Mutations in a minibinder designed against nitrogen regulatory protein P-II

The starting design was an 82-residue minibinder that lay against nitrogen regulatory protein P-II through three helices and a C-terminal loop. Structures and outcomes alike were computed rather than measured, with each effect reflecting a prediction model's assessment of the interface.

Target sequence: MKKVEAIIKPFKLDEVKEALQEIGVQGLSVLEVKGFGRQKGHTELYRGAEYVVDFLPKVKIEVVLSDDQVDAAIAAIIDAAKTDKIGDGKIFVSDVSQAIRIRTGESGEDAL

Starting binder sequence: GFYEDIRRVFASGSERVRQTVDELLDRIENSDDDDEINFYLALILNIIQREGFSLKQIAAAQKLVYEYMDENGIEENPGFDV

Folding the sequences together gives this model.
């Protein structure tokens, strides 16, 4: 089992969600996150101290998949999320040693 | 266009937020410095996120900002690749 985490531009969320659904990914989680990306040369406080531009809006998609789905999921996310511009995001893949369905206690791929 | 569409996204915001965005849009319109324009555009996106707008509103504003940058040949500053 693998966890796939994708940090993407917010306006690409719907397209990525649809692409994952098309390959049979049934459930995913979305987190609103702050991405650190700073415009060069200008960390000016606007109106005294109220506005400091240090973060930009991103979303993180999380899904746990069987090993045989990972390559298809990565390809679907890349194709749907890319604009070929800076800040298109990153995908991280990590091992998941255990998954447990809270309702039933089912474990492993049966919990997915 | 861009200016009216951004104002529409922020229409549900507080008077302070709407006034701030109006000033930033005026500065963008009157600037010939791409670094200044980048800063004001980034500040608009920072404001919509921190002032508690919905994800749908954040996505709409971001799309408008990137379209404006493309149309005007403005390159975004290096984003933080995370």
């Amino acid at each position: 089992m693998k966890k796939v985490e994708a940090i993407i531009k917010p306006f690409k969320l719907d397209e990525v969600k649809e692409a994952l659904q098309e390959i049979g990914v049934q459930g995913l989680s979305v987190l609103e996150v702050k991405g650190f990306g700073r415009q060069k040369g200008h960390t000016e406080l606007y109106r005294g101290a109220e506005y400091v531009v240090d973060f930009l809006p991103k979303v993180k998609i999380e899904v746990v998949l069987s090993d045989d789905q990972v390559d298809a999921a990565i390809a679907a996310i890349i194709d749907a999320a890319k604009t070929d511009k800076i800040g298109d995001g990153k995908i991280f893949v990590s091992d998941v040693s255990q998954a447990i369905r809270i309702r039933t206690g089912e474990s492993g791929e049966d919990a997915l | 266009g861009f200016y009216e569409d951004i104002r529409r996204v922020f229409a549900s915001g507080s008077e302070r937020v709407r006034q701030t965005v109006d000033e930033l849009l005026d500065r963008i319109e009157n600037s010939d410095d791409d670094d200044e324009i980048n800063f004001y555009l980034a500040l608009i996106l920072n404001i919509i996120q921190r002032e508690g707008f919905s994800l749908k509103q954040i996505a709409a504003a971001q799309k408008l900002v990137y379209e404006y940058m493309d149309e005007n040949g403005i390159e975004e500053n290096p984003g933080f690749d995370v």

Binder helix 2 faced target Y46, R47 and Y51, while helix 3 ran along the target stretch from E44 to P57. Helix 4 covered target K9, P10 and F11, and the loop after it reached target I86. Each mutant was made from, and compared with, the current lead, initially the starting design.

1. K63Y, in helix 4, made the design less likely to bind, by the model. The lysine had rested against target F11. The mutant could not be placed reliably on the target, so no new contacts were available to explain the loss.

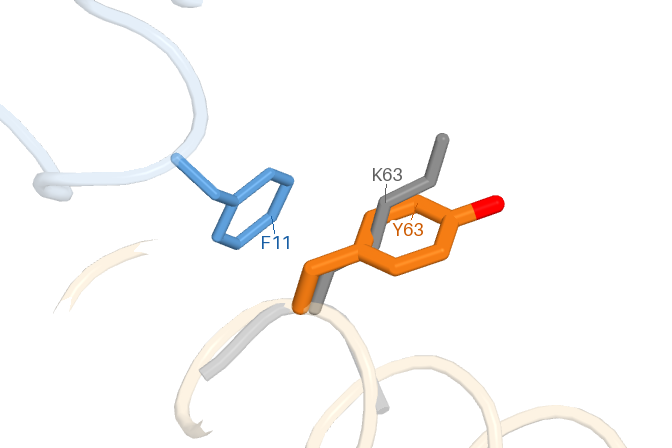
K63Y beside target F11, with the old side chain in gray, the new one in orange and the target in blue. Only one of the repeated predictions is pictured each time, with dashes for its possible hydrogen bonds; the text follows the consensus of the predictions, so the two can differ.

2. G79A, in the terminal loop, left the predicted likelihood of binding about the same. Glycine grazed target G37, and alanine added only a glancing contact with target L56, probably too little to matter. The mutation was not kept.

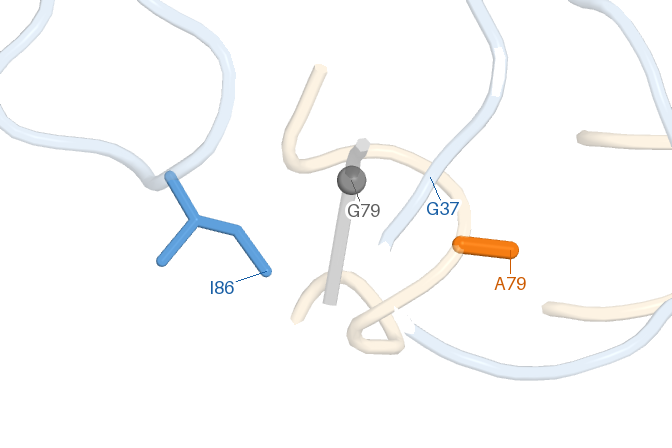
G79A with target G37 and I86.

3. With R16G in helix 2 and Q62R in helix 4, the model found binding far less likely. Binder R16 had hydrogen-bonded to target Y51, and binder Q62 to the backbone of target F11 and P57. No dependable pose emerged, and the two mutations' effects could not be separated.

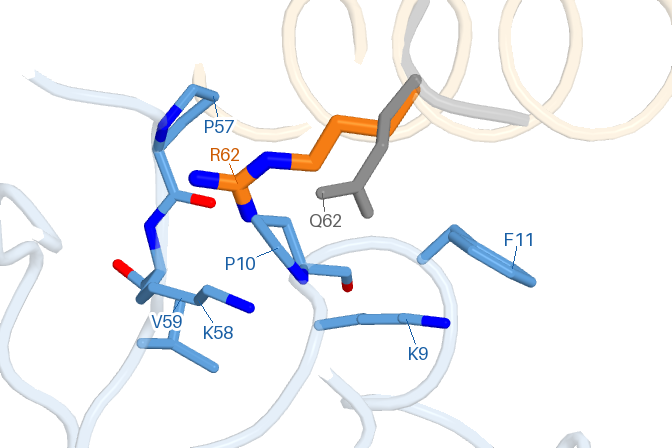
Q62R, laid onto the earlier design's pose, with target K9, P10, F11 and P57.

4. The Q62D mutant was far more likely to bind, by the model, and became the current lead. Aspartate stayed against target P10 and F11 and kept the F11 backbone hydrogen bond, but gave up contact with target K9 and P57. Binder Y66 shifted from target K9 to T83 and K85. A short, negatively charged side chain may suit this site, which offers backbone hydrogen bonding near a lysine.

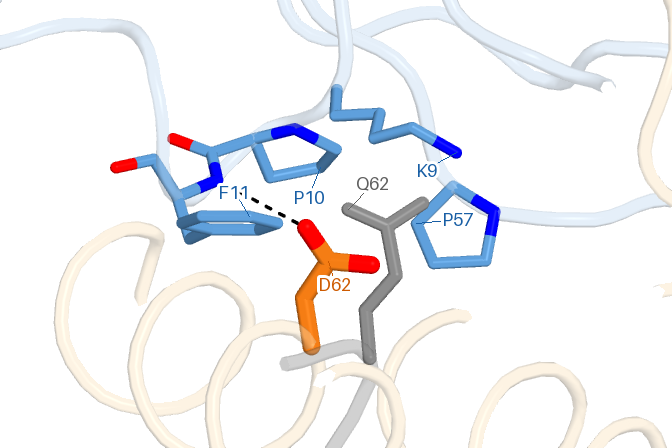
Q62D with target K9, P10, F11 and P57.

5. L45I in helix 3, combined with P78L in the loop, lowered the modelled likelihood of binding. Isoleucine retained target P57 and added L56, while position 78 exchanged one set of faint contacts for another. Binder F80 and V82 also gained contacts, so the loss had no evident structural explanation.

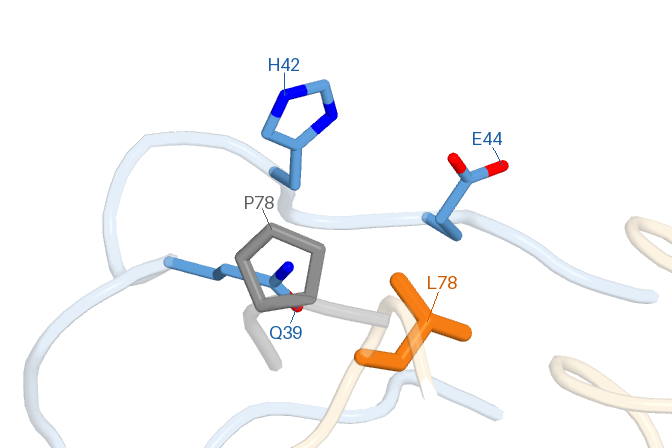
P78L with target Q39, H42 and E44, the old binder laid onto the new pose.

6. D62G made binding far less likely in the model. Glycine lost the hydrogen bond to target F11 and the contact with P10, and binder Y66 returned to target K9. The aspartate side chain therefore appeared important, although glycine may also have loosened helix 4.

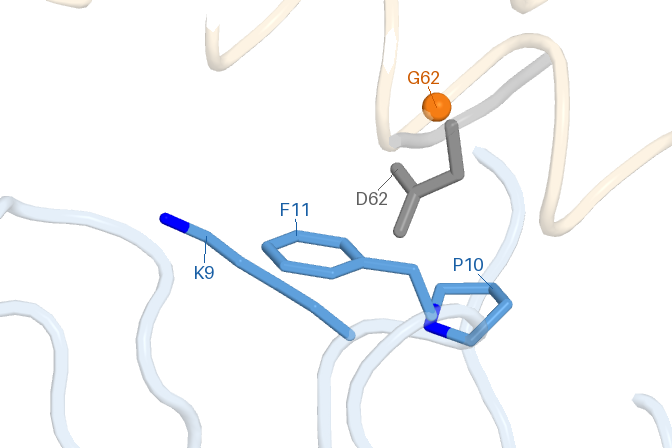
D62G with target K9, P10 and F11.

7. E23F, in helix 2, gave a design predicted to be more likely to bind, and it joined Q62D in the current lead. A salt bridge to target R47 was replaced by contacts with target E44 and Y46, suggesting that an aromatic ring made better use of the tyrosine surface. Binder Q19 now hydrogen-bonded to target R47, and binder R27 left target Y46 to pair with E44.

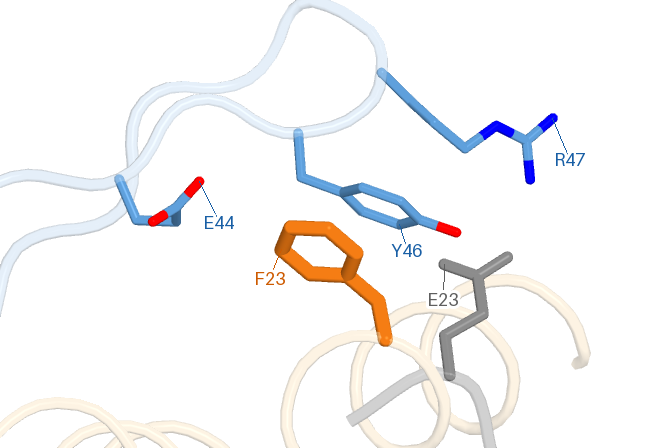
E23F with target E44, Y46 and R47.

8. The mutant carrying D62N and P78L was less likely to bind, according to the model. Asparagine reproduced the aspartate's contacts, but binder Y66 moved back to target K9. Position 78 brushed target L56 instead of I86, and binder E76 also lost target I86. Removing the charge may have mattered, but P78L could equally have been responsible.

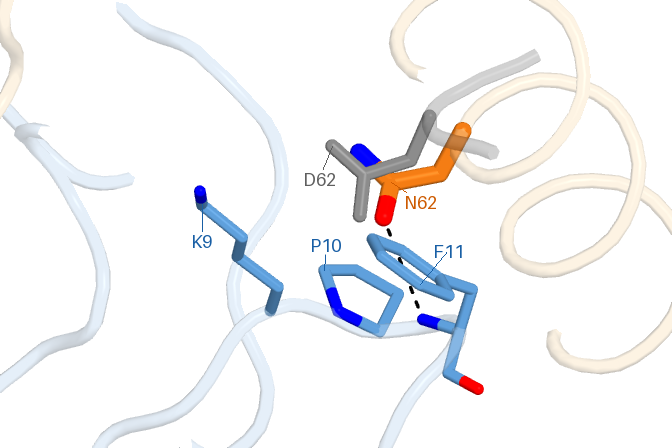
D62N with target K9, P10 and F11.

9. E76D, in the loop, had no clear effect on the predicted chance of binding and was set aside. The shorter acid still met target I86 but lost the salt bridge to target K9, which thus seemed dispensable.

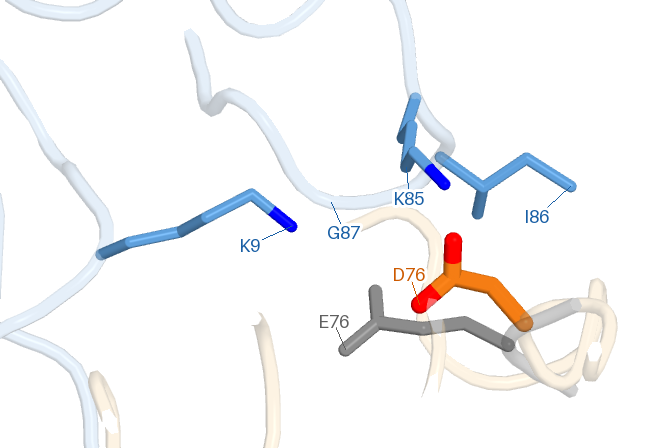
E76D with target K9, K85 and I86.

10. E76P was about as likely to bind as the current lead, by the model, and was not retained. Proline lay against target K85 instead of engaging K9 and I86. A new salt bridge from binder E75 to target K85 may have helped offset the lost contacts.

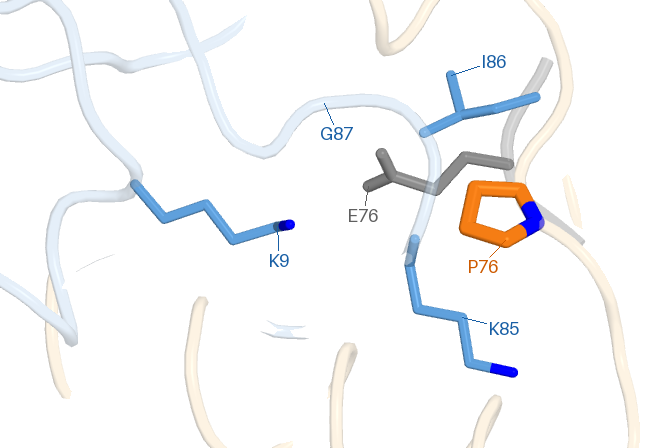
E76P with target K9, K85 and I86.

11. After L55I, in helix 4, the computed likelihood of binding was essentially unchanged, and leucine stayed. Both isomers contacted target L13 and E32, and isoleucine also reached V59. The site apparently accepted either aliphatic shape.

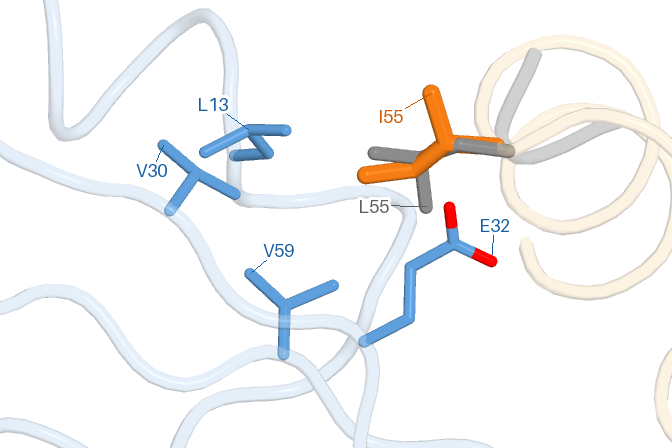
L55I with target L13, E32 and V59.

12. Q49F, in helix 3, left the design far less likely to bind, by the model. Phenylalanine preserved contact with target K34 and P57 but could not replace glutamine's hydrogen bond to the target V33 backbone. A rigid, bulky ring probably fitted poorly beside this polar strand backbone.

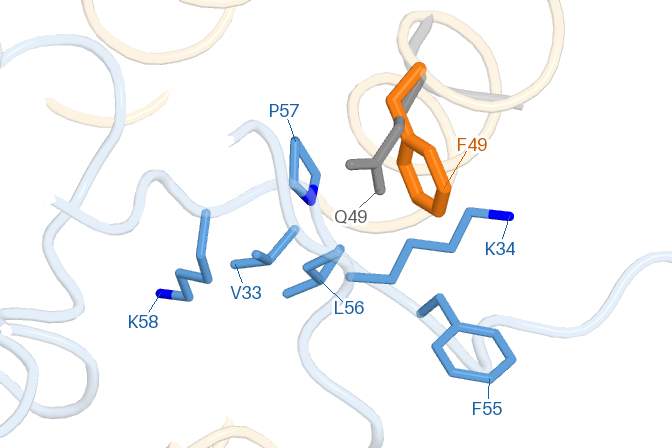
Q49F with target V33, K34 and P57.

13. N46Q, in helix 3, made modelled binding neither more nor less likely and was not carried forward. Asparagine had hydrogen-bonded to target D54 and the F55 backbone. Glutamine reached the backbone of target V52, D54 and F55, and binder R50 gained a salt bridge to D54. Either amide seemed sufficient.

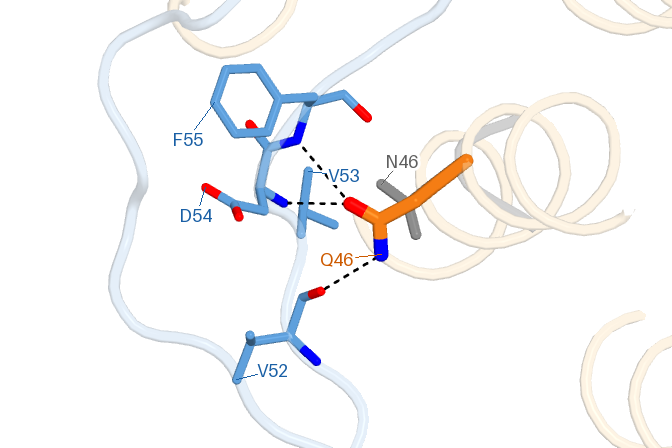
N46Q with target V52, V53, D54 and F55.

14. Together, N46I and D62T sharply reduced the predicted likelihood of binding. Isoleucine replaced the hydrogen bonds at position 46 with nonpolar contacts to target V53 and L56. Threonine kept the bond to the target F11 backbone but no longer nestled against that residue, and binder Y66 left target T83 and K85. Either mutation could have caused the drop.

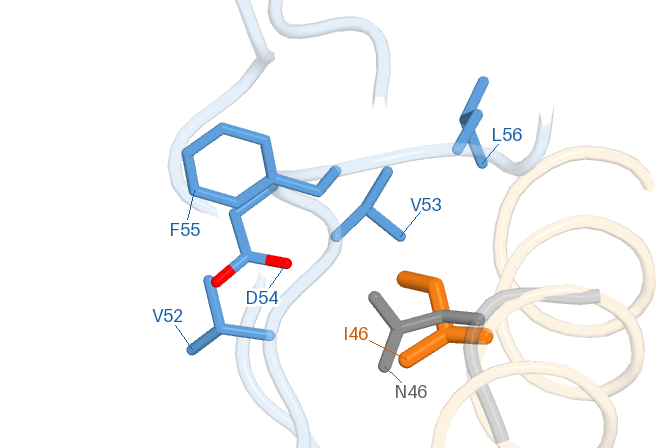
N46I with target V53, D54, F55 and L56.

15. V82D, at the C-terminus, left binding about equally likely in the model, so valine remained. Contacts with target G35 and K58 gave way to hydrogen bonds with the backbone of target G87 and D88. Neighbouring binder residues also changed partners, suggesting a loop with several comparable placements.

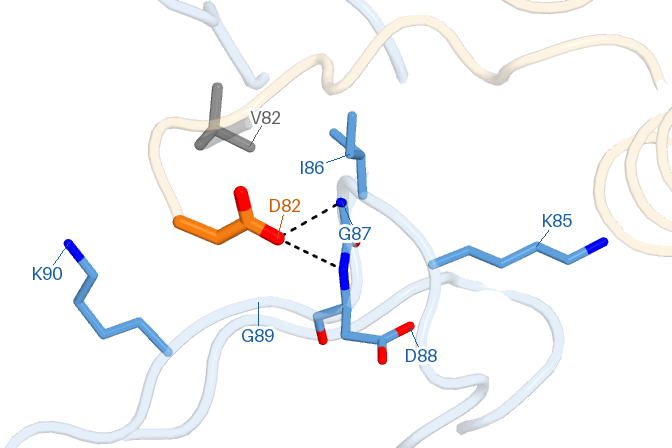
V82D with target G87, D88 and G89, the old binder laid onto the new pose.

16. A59I in helix 4 and G79Y in the loop made the design more likely to bind, by the model, and both entered the current lead. Alanine had contacted only target P10, whereas isoleucine also covered F11 and L13. Where glycine had skimmed target F36 to R38, tyrosine hydrogen-bonded to target H42 and leaned on V53. Both larger side chains plausibly filled unused space, but neither was tested alone. The gain came despite the loss of binder Q49's hydrogen bond to target V33 and binder D70's salt bridge to target K85.

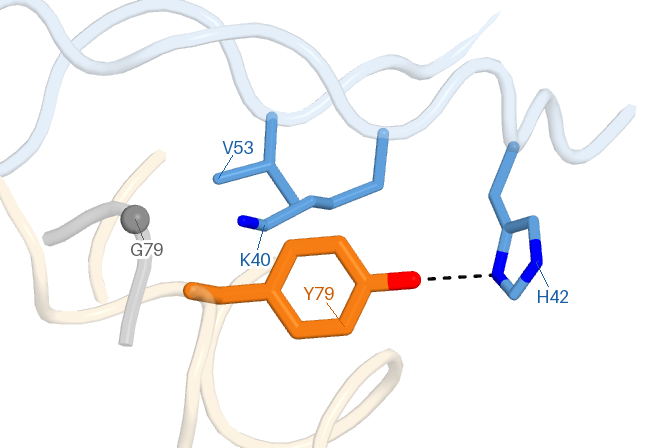
G79Y with target K40, H42 and V53, the old binder laid onto the new pose.

17. F39A and L45Y, both in helix 3, produced a mutant the model judged far less likely to bind. Phenylalanine had spanned target H42, T43, E44 and V53, while alanine reached only H42, and binder Y40 lost its hold on target E44. The new tyrosine kept target P57 and added L56. Losing the ring at 39 was a plausible cause, though crowding at 45 could not be excluded.

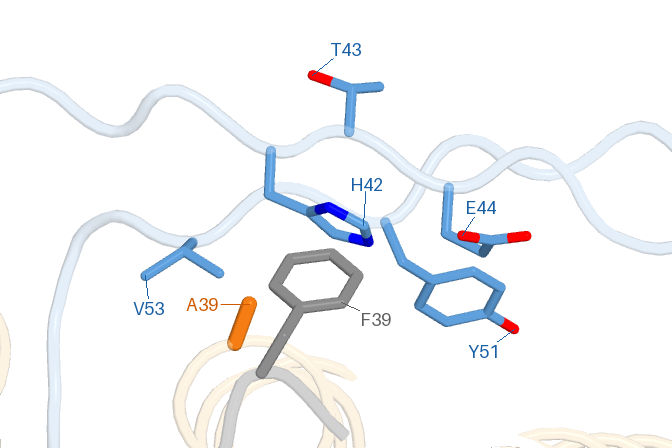
F39A with target H42, T43, E44 and V53.

18. With L43F, in helix 3, predicted binding became less likely. The ring retained target Y51 and V53 but lost V52. Binder R16 and T20 also lost their hydrogen bonds to target R47 and Y51, respectively, suggesting that the extra bulk disturbed the fit of neighbouring helix 2.

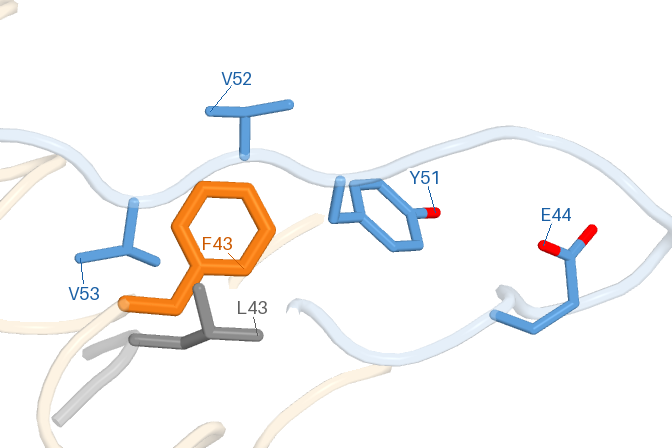
L43F with target Y51, V52 and V53.

19. The R16K and F39N mutant was less likely to bind, by the model. Lysine lost arginine's hydrogen bond to the target R47 backbone and only brushed target A49 and Y51. Asparagine, like alanine before it, contacted target H42 alone. This was consistent with a need for the ring at 39, although the two effects were not separated.

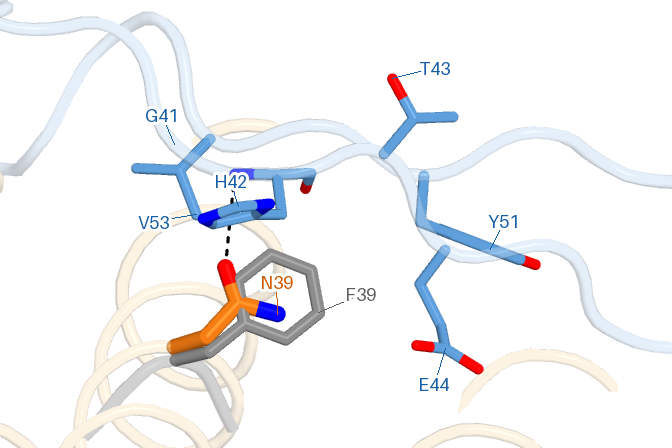
F39N with target H42, T43, E44 and V53.

The best design overall was mutant 16, which carried E23F, A59I, Q62D and G79Y. Its interface was predicted with confidence, and the model found it far more likely to bind than the starting design.

Final binder sequence: GFYEDIRRVFASGSERVRQTVDFLLDRIENSDDDDEINFYLALILNIIQREGFSLKQIIAADKLVYEYMDENGIEENPYFDV

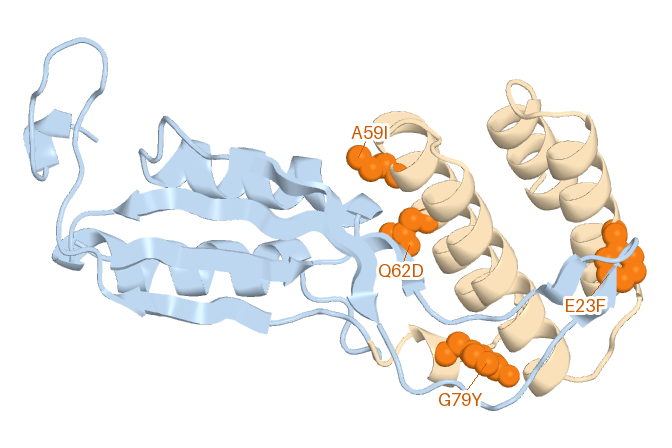
The final complex, with the target in pale blue, the binder in pale orange and the side chains that differ from the start as orange spheres.

The predictions favored a binder that held two target regions, the P10–F11 patch and the stretch from H42 to P57. At the first, the clearest preference was for aspartate at binder position 62, accompanied by binder Y66 lying against target T83 and K85. At the second, the model preferred phenylalanine at 23 against target Y46, leucine at 43 against target Y51 to V53, and glutamine at 49. Paired mutations gave less direct support for phenylalanine at 39, a hydrogen-bonding amide at 46, and isoleucine at 59 together with tyrosine at 79.

The predictions argued against glycine at binder position 62 and against the aromatic replacements tried at 43, 49 and 63, while positions 55, 76 and 82 tolerated their substitutions without benefit. Extra contacts alone did not ensure a gain. Overall, the model favored larger side chains where open nonpolar surface appeared to be available, and polar ones where the binder met the target's backbone.